Binder design against a Pelagibacterium STAS/SEC14 domain protein

The target was a STAS/SEC14 domain-containing protein from an unclassified Pelagibacterium, or possibly one domain of it. Its site was a largely hydrophobic surface of helices and adjoining loops, with some polar side chains and exposed backbone.

Target sequence: MLEFSQVRGNVAVVKASGQITGDDIDRIVADTESLLSEYEEIGLVADMTGLESMTAEAIAKDFASQFKFLGDWKRFPKAAVIAEPGWFEGLARTMGAILPQIEVRTFAPEEREQALEFASGVKADRIKG

Starting binder sequence: KKKKKKDDDDDEVDFDHDDIQEYFQARAAALLIVILYRRGYRDDKEVEKLKEILEDFFDKFGKYLDSDAFEEIIKSFDKALNA

The predicted pose of the binder on its target:
Amino acid sequence: MLEFSQVRGNVAVVKASGQITGDDIDRIVADTESLLSEYEEIGLVADMTGLESMTAEAIAKDFASQFKFLGDWKRFPKAAVIAEPGWFEGLARTMGAILPQIEVRTFAPEEREQALEFASGVKADRIKG
Amino acid sequence: KKKKKKDDDDDEVDFDHDDIQEYFQARAAALLIVILYRRGYRDDKEVEKLKEILEDFFDKFGKYLDSDAFEEIIKSFDKALNA
Repeated sequence: MLEFSQVRGNVAVVKASGQITGDDIDRIVADTESLLSEYEEIGLVADMTGLESMTAEAIAKDFASQFKFLGDWKRFPKAAVIAEPGWFEGLARTMGAILPQIEVRTFAPEEREQALEFASGVKADRIKG
Repeated sequence: KKKKKKDDDDDEVDFDHDDIQEYFQARAAALLIVILYRRGYRDDKEVEKLKEILEDFFDKFGKYLDSDAFEEIIKSFDKALNA
């Protein structure tokens, strides 16, 4: 299950729990596109702490979905990943060196408030219809 | 509950917690490769390291992806590299 919620209009939390399906990916992509239609910048929190499994369909759709937003990468200046230590650390450092305009940071499960504070450091400007 | 006949894809094939961690590493590696290619850095040492991560994932888990899932992954990556 993927749950999408907005914390501050342009700050979204995606919480993963149990098994992730292809339909979950389709919903999150649609929610993200809707958010991009309303705001210039998006702060993201990906809470991965409840994630147990993914279907092959979910993997394929999720893999493909990351390329849909490449033209919008400057619109995601801050992304926080809440996960067990060691899950994403090496790649987050490499991403920061390659994409200095985008900050990706990892947070431990007990650091949820810090993750939200980090992701909230984006501009709140709306897109005019 | 399904009995094991073999570790093949005749049933639902789920990536468990440890497999998903490796998937997200591969997912991030693929994204970074595309970004570096679009910036003209395809001969970069970081690209070679990222390719190893992606290859390791597919060597371990490619057999658990059905042909439609594998084809979608390859097509999306190729399309992104060539855009």

The binder's first helix ran from target Trp87, past Phe63, to Leu70 and Ile98. The loop before it paired with the backbone of target Met54, and the third helix lay along target Ala56, Ala60, Ala64 and Phe67.

All structures and effects on binding were computed, reflecting a model's assessment of the interface, and none was measured. Each mutant was made from the running best, initially the starting binder, and its substitutions were carried forward only where stated.

1. The mutant p.Ala29Met/p.Val34Met was predicted to bind far worse. Binder Met34 kept valine's contact with target Phe67 and added Leu70, while position 29 only grazed the target before and after. Elsewhere, hydrogen bonds from the binder backbone to target Glu52 and Gln66 disappeared, suggesting that the extra bulk disturbed the seating of the helix.

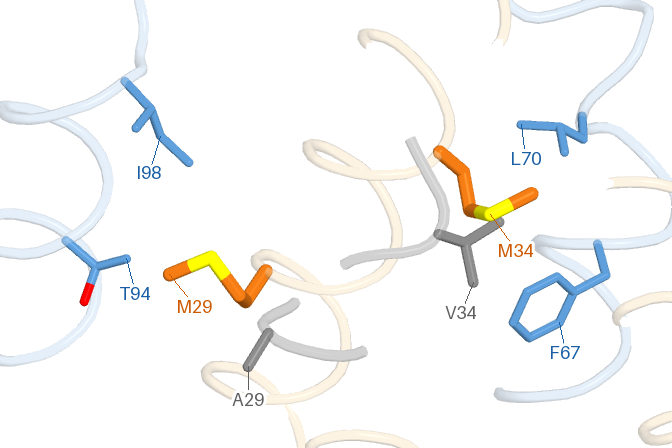
The substitutions p.Ala29Met/p.Val34Met are shown with target Phe67, Leu70 and Thr94, with old side chains gray, new ones orange and target residues blue. Here and below, any dashes link polar atoms that lie close in one sampled model; the text follows the consensus of the predictions, so the two can differ.

2. With p.Tyr23His/p.Gln25Tyr, predicted binding was reduced. Binder His23 still hydrogen-bonded to target Asp62, but lacked tyrosine's bonds to the Ile59 and Phe63 backbone and its contact with Met54. Binder position 25 stayed against target Leu91. Histidine's shorter reach was a plausible cause, although it was not tested alone.

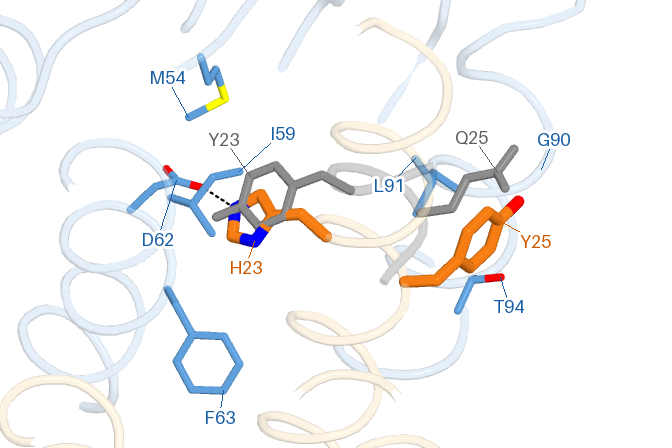
The substitutions p.Tyr23His/p.Gln25Tyr are shown with target Ile59, Asp62, Phe63 and Leu91.

3. Predicted binding for p.Asp14Ile/p.His17Leu/p.Gln25Glu was essentially unchanged. Binder Ile14 gave up a hydrogen bond to target Gln19, and binder Glu25 left target Leu91. Binder Leu17 exchanged contact with target Trp87 and a backbone bond to Glu52 for packing against Leu51 and Glu52. Gains and losses may have balanced.

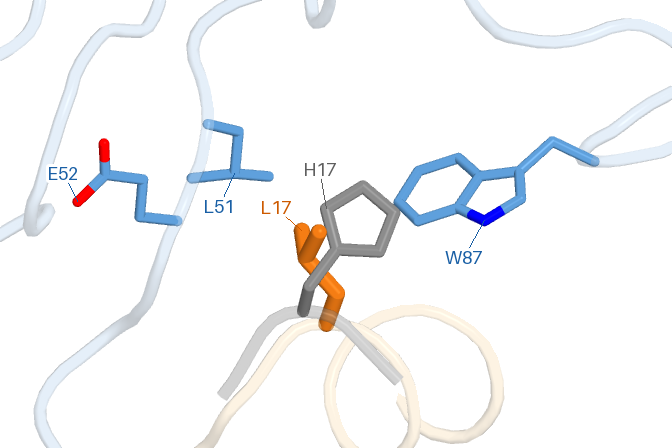
The substitution p.His17Leu is shown with target Leu51, Glu52 and Trp87.

4. The mutant p.Gln21Glu/p.Glu46Asn/p.Phe77Leu had about the same predicted affinity as the running best. Binder position 21 remained on target Trp87, and binder Asn46 newly reached target Ile98. The smaller binder Leu77 kept target Phe63 but released Phe67, a loss that was apparently minor or compensated.

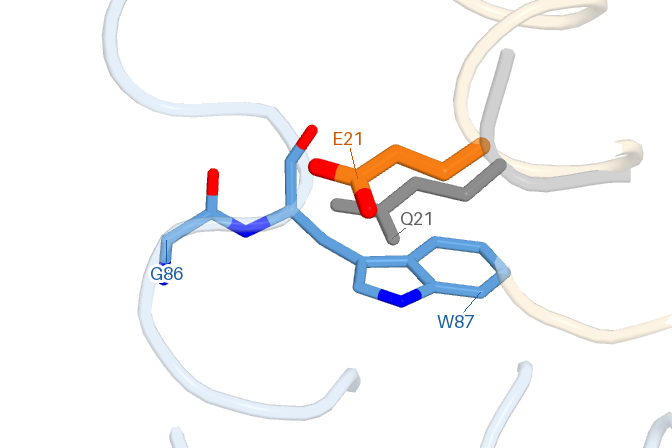
The substitution p.Gln21Glu is shown with target Gly86 and Trp87.

5. By the model, p.His17Ile/p.Ala30Tyr was far less likely to bind. Binder Ile17 gained target Leu51 but lost the backbone bond to Glu52. Where alanine had met only target Phe63, binder Tyr30 also covered Gln66 and Phe67. Nearby binder Tyr23, Arg27 and Val34 all lost interactions, so the ring may have crowded the middle of the interface.

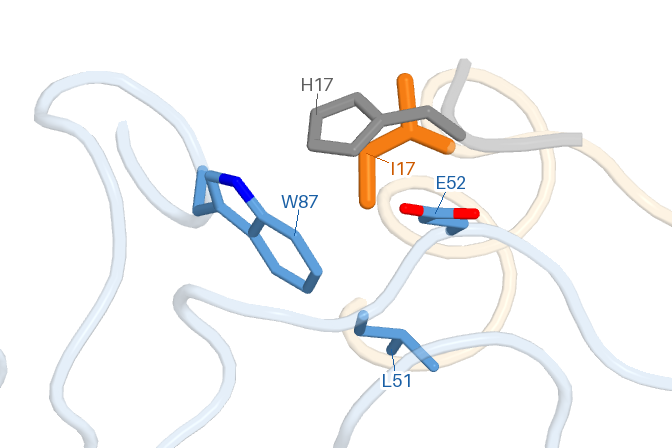
The substitution p.His17Ile is shown with target Leu51, Glu52 and Trp87.

6. For p.Gln21Arg/p.Val34Tyr, predicted affinity was lower. Binder Arg21 rested on target Trp87 as glutamine had. Binder Tyr34 lay against target Leu70 instead of Phe67, and those residues lost their contacts with binder Ile35 and Ser76, respectively. As in the first mutant, a large side chain at position 34 may have fitted less well than valine.

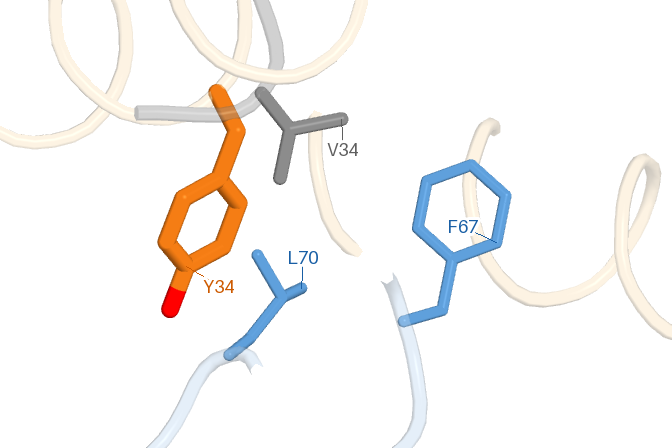
The substitution p.Val34Tyr is shown with target Phe67 and Leu70.

7. The pair p.Arg38Met/p.Leu50Arg gave a design predicted to bind more weakly. Binder position 38 stayed marginal, brushing target Trp73 instead of Leu70. Binder Arg50 hydrogen-bonded to the backbone of target Thr94, where leucine had made no lasting contact, but interactions with target Glu52 and Ala60 were lost. Replacing leucine with a charged residue may have unsettled the binder's own packing.

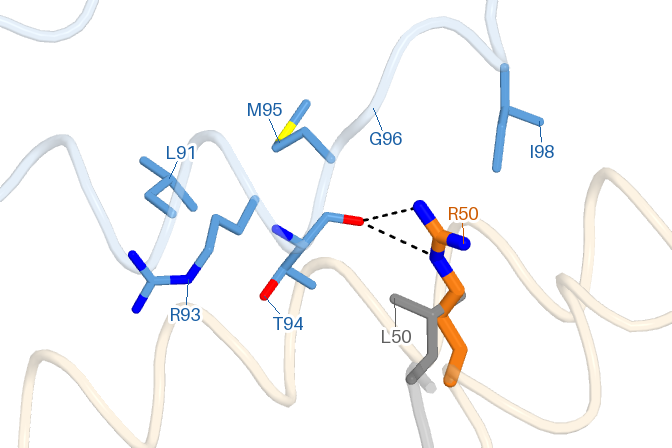
The substitution p.Leu50Arg is shown with target Leu91, Thr94 and Ile98.

8. With p.Ile20Phe/p.Arg27Leu/p.Ala69Tyr, predicted binding was greatly reduced. Binder Phe20 added target Glu52 to isoleucine's contacts, and binder Tyr69 extended from target Ala56 to Glu57 and Ala60. Binder Leu27, however, could not keep the salt bridge to target Asp62. The binder shifted and lost its backbone pairing with target Glu52 and Met54. Added bulk, lost charge or both could have been responsible.

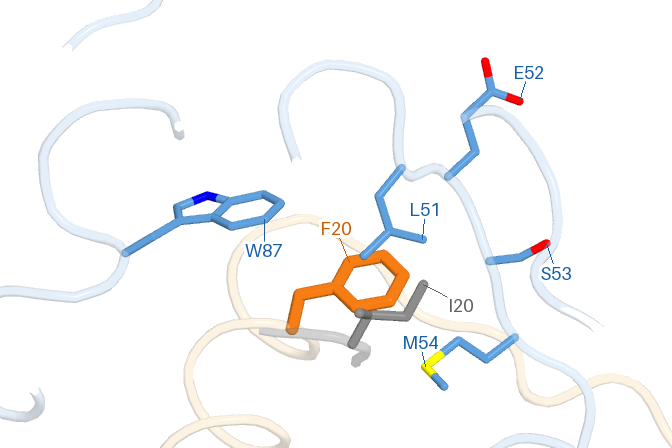
The substitution p.Ile20Phe is shown with target Leu51, Met54 and Trp87.

9. The mutant p.Gln21Lys/p.Glu72Leu was predicted to bind better and became the running best. Binder Lys21 kept the contact with target Trp87. Glutamate at binder position 72 had touched only target Ala60, whereas leucine also covered Lys61 and Ala64. A nonpolar side chain probably suited this alanine-rich helix face, though neither substitution was isolated.

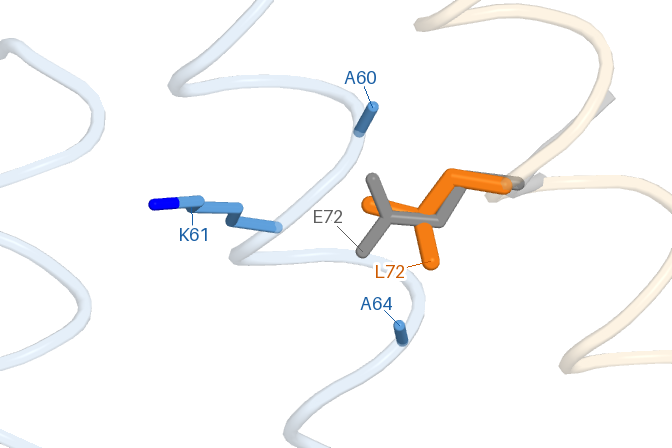
The substitution p.Glu72Leu is shown with target Ala60, Lys61 and Ala64.

10. Adding p.Glu12Leu/p.Ile73Met left predicted binding about unchanged. Binder position 12 had no stable target contact with either side chain. Binder Met73 retained target Ala60 and Phe63 and also reached Ile59, but the wider contact brought no evident benefit.

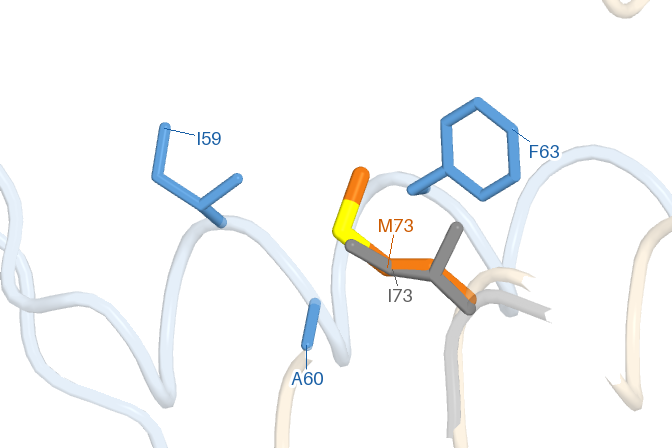
The substitution p.Ile73Met is shown with target Ile59, Ala60 and Phe63.

11. The mutant p.Asp14Glu/p.Ile73Met was predicted to bind about as well as the running best. Binder Glu14 kept the hydrogen bond to target Gln19 and added one to Ser53, while binder Met73 again reached target Ile59. A hydrogen bond at the rim competes with water, which may have limited its value.

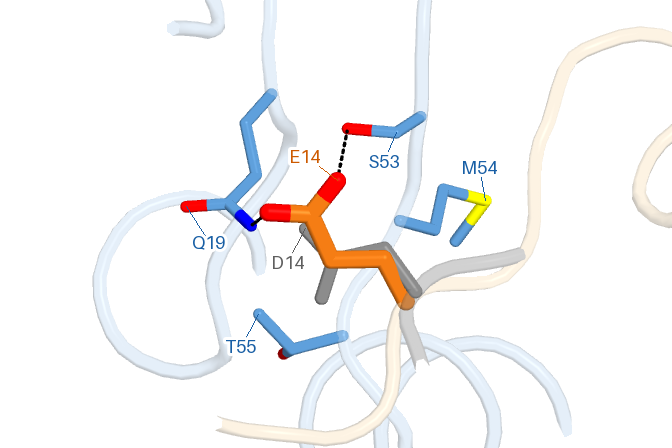
The substitution p.Asp14Glu is shown with target Gln19 and Ser53.

12. For p.His17Val/p.Lys21Met/p.Ser76Tyr, predicted affinity was much lower. Binder Val17 touched target Glu52 without the backbone bond, and binder Met21 met target Phe88 as well as Trp87. Binder Tyr76 kept target Ala64 but lost Phe67, while binder Phe24 and Ala69 parted from target Trp87 and Ala56, respectively. Tyrosine may have been too large for the space serine had occupied.

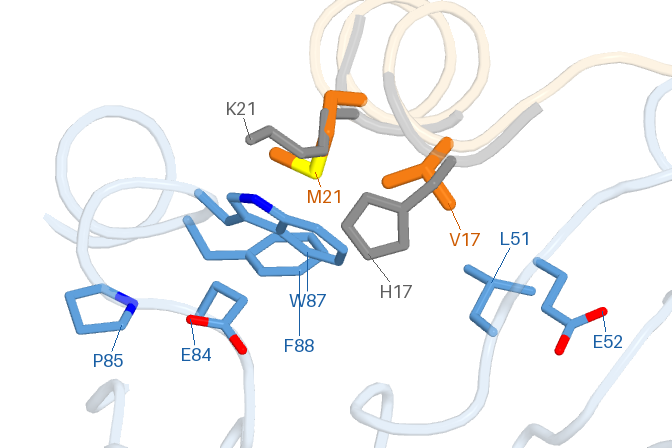
The substitutions p.His17Val/p.Lys21Met are shown with target Glu52, Trp87 and Phe88.

13. The pair p.Tyr23Glu/p.Leu72Val made binding far less likely, by the model. The binder could not be placed reliably, so its new contacts were unknown. Glutamate would have removed the ring lying against target Ile59 and Phe63 and put a negative charge beside Asp62. Valine might also have covered less of the target helix than leucine.

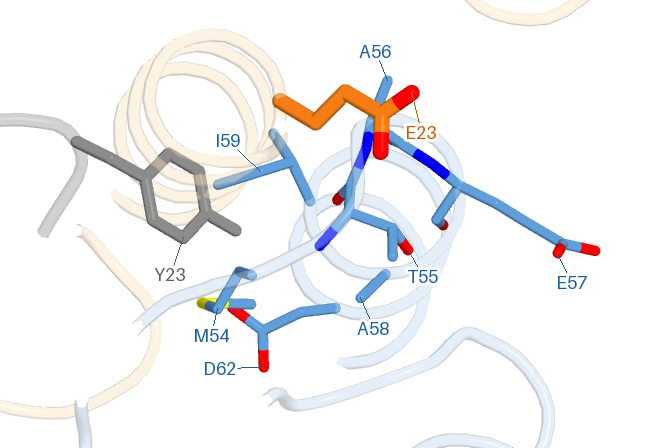
The substitution p.Tyr23Glu, overlaid on the earlier design's pose, is shown with target Met54, Ile59 and Asp62.

14. With p.Asp14Glu/p.His17Leu/p.Ile35Val, predicted binding was improved, and this mutant became the running best. Binder Glu14 kept the bond to target Gln19. Binder Leu17 lost histidine's backbone bond but nestled against target Leu51, Glu52 and Trp87. Binder Val35 stayed on target Leu99 and traded Leu70 for Trp73 and Ile98. Better nonpolar fit at the helix ends was a reasonable explanation. The first two substitutions had each appeared in a neutral mutant, which hinted at a role for Val35 without proving it.

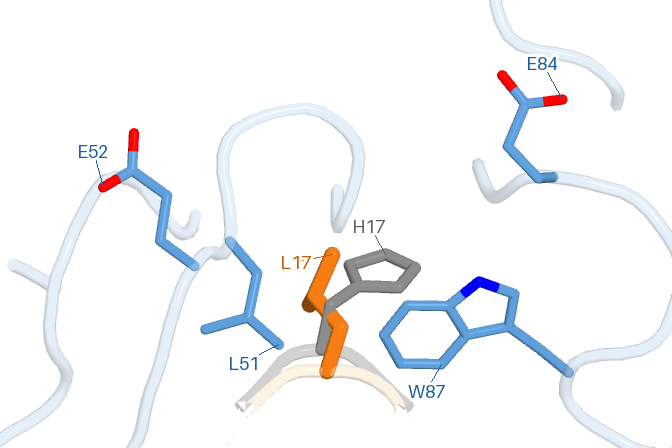
The substitution p.His17Leu is shown with target Leu51, Glu52, Glu84 and Trp87.

15. The mutant p.Glu14Gln/p.Ile20Lys/p.Leu36Ile was predicted to bind far more weakly. Binder Gln14 lost the bond to target Gln19, while binder position 36 stayed on target Ile98. Binder Lys20 hydrogen-bonded to the backbone of target Leu51 but gave up isoleucine's contacts with Ser53 and Met54. Placing a charge in this hydrophobic patch was probably costly.

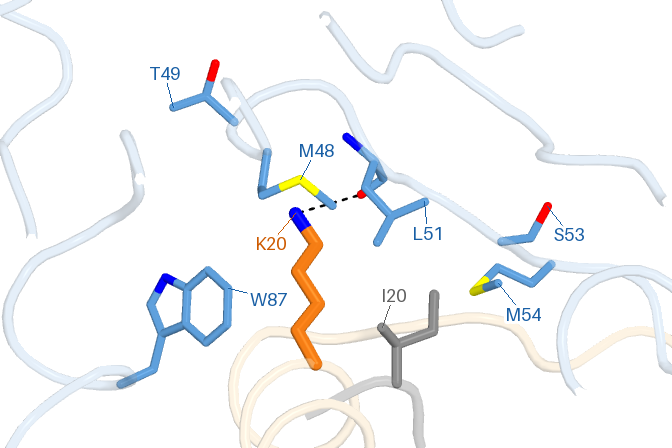
The substitution p.Ile20Lys is shown with target Leu51, Ser53, Met54 and Trp87.

16. After p.Leu17Val/p.Phe24Ala/p.Leu50Met, predicted binding was roughly unchanged. Binder Val17 let go of target Leu51 and Trp87, and binder Ala24 lost target Met48 and Trp87, keeping Phe88. Binder position 50 remained peripheral. The contacts did not explain why so much packing could be spared.

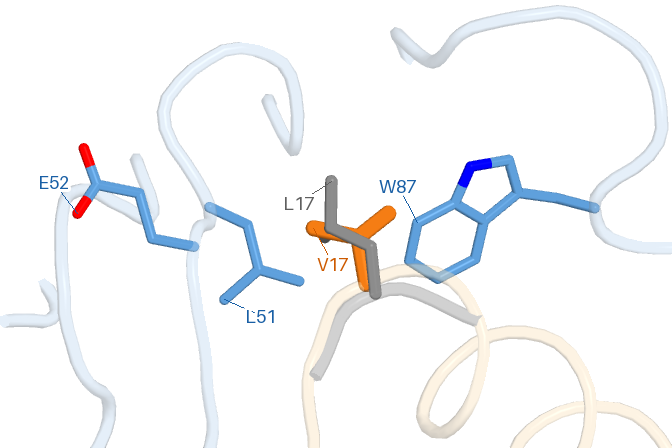
The substitution p.Leu17Val is shown with target Leu51, Glu52 and Trp87.

The best design overall was mutant 14, which carried p.Asp14Glu/p.His17Leu/p.Gln21Lys/p.Ile35Val/p.Glu72Leu. It was predicted to bind better than the starting binder, with a confidently modelled interface.

Final binder sequence: KKKKKKDDDDDEVEFDLDDIKEYFQARAAALLIVVLYRRGYRDDKEVEKLKEILEDFFDKFGKYLDSDAFELIIKSFDKALNA

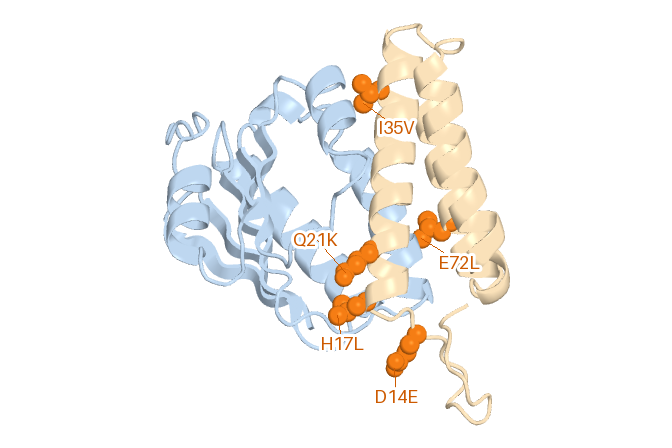
The final complex is shown with the target pale blue, the binder pale orange and side chains that differ from the start as orange spheres.

The predictions favored an interface carried by the binder's first helix: aliphatic Ile20 against target Leu51, Met54 and Trp87, Tyr23 supplying a ring and hydrogen bonds at target Ile59, Asp62 and Phe63, and positive Arg27 paired with target Asp62. Binder Phe15 held the backbone pairing with target Met54. The improved designs brought in leucine at binder positions 17 and 72 and valine at 35, alongside Glu14 and Lys21. Binder positions 14, 17, 24, 73 and 77 tolerated some variation.

The predictions disfavored mutants with lysine or phenylalanine at binder position 20, replacements of Tyr23 or Arg27, arginine at 50, or bulky side chains in place of Ala30, Val34, Ala69 or Ser76. Because substitutions always came in combination, these preferences remained inferences. Overall, the model favored compact side chains where the helices met closely, nonpolar ones over the hydrophobic patches, and intact polar contacts around target Asp62.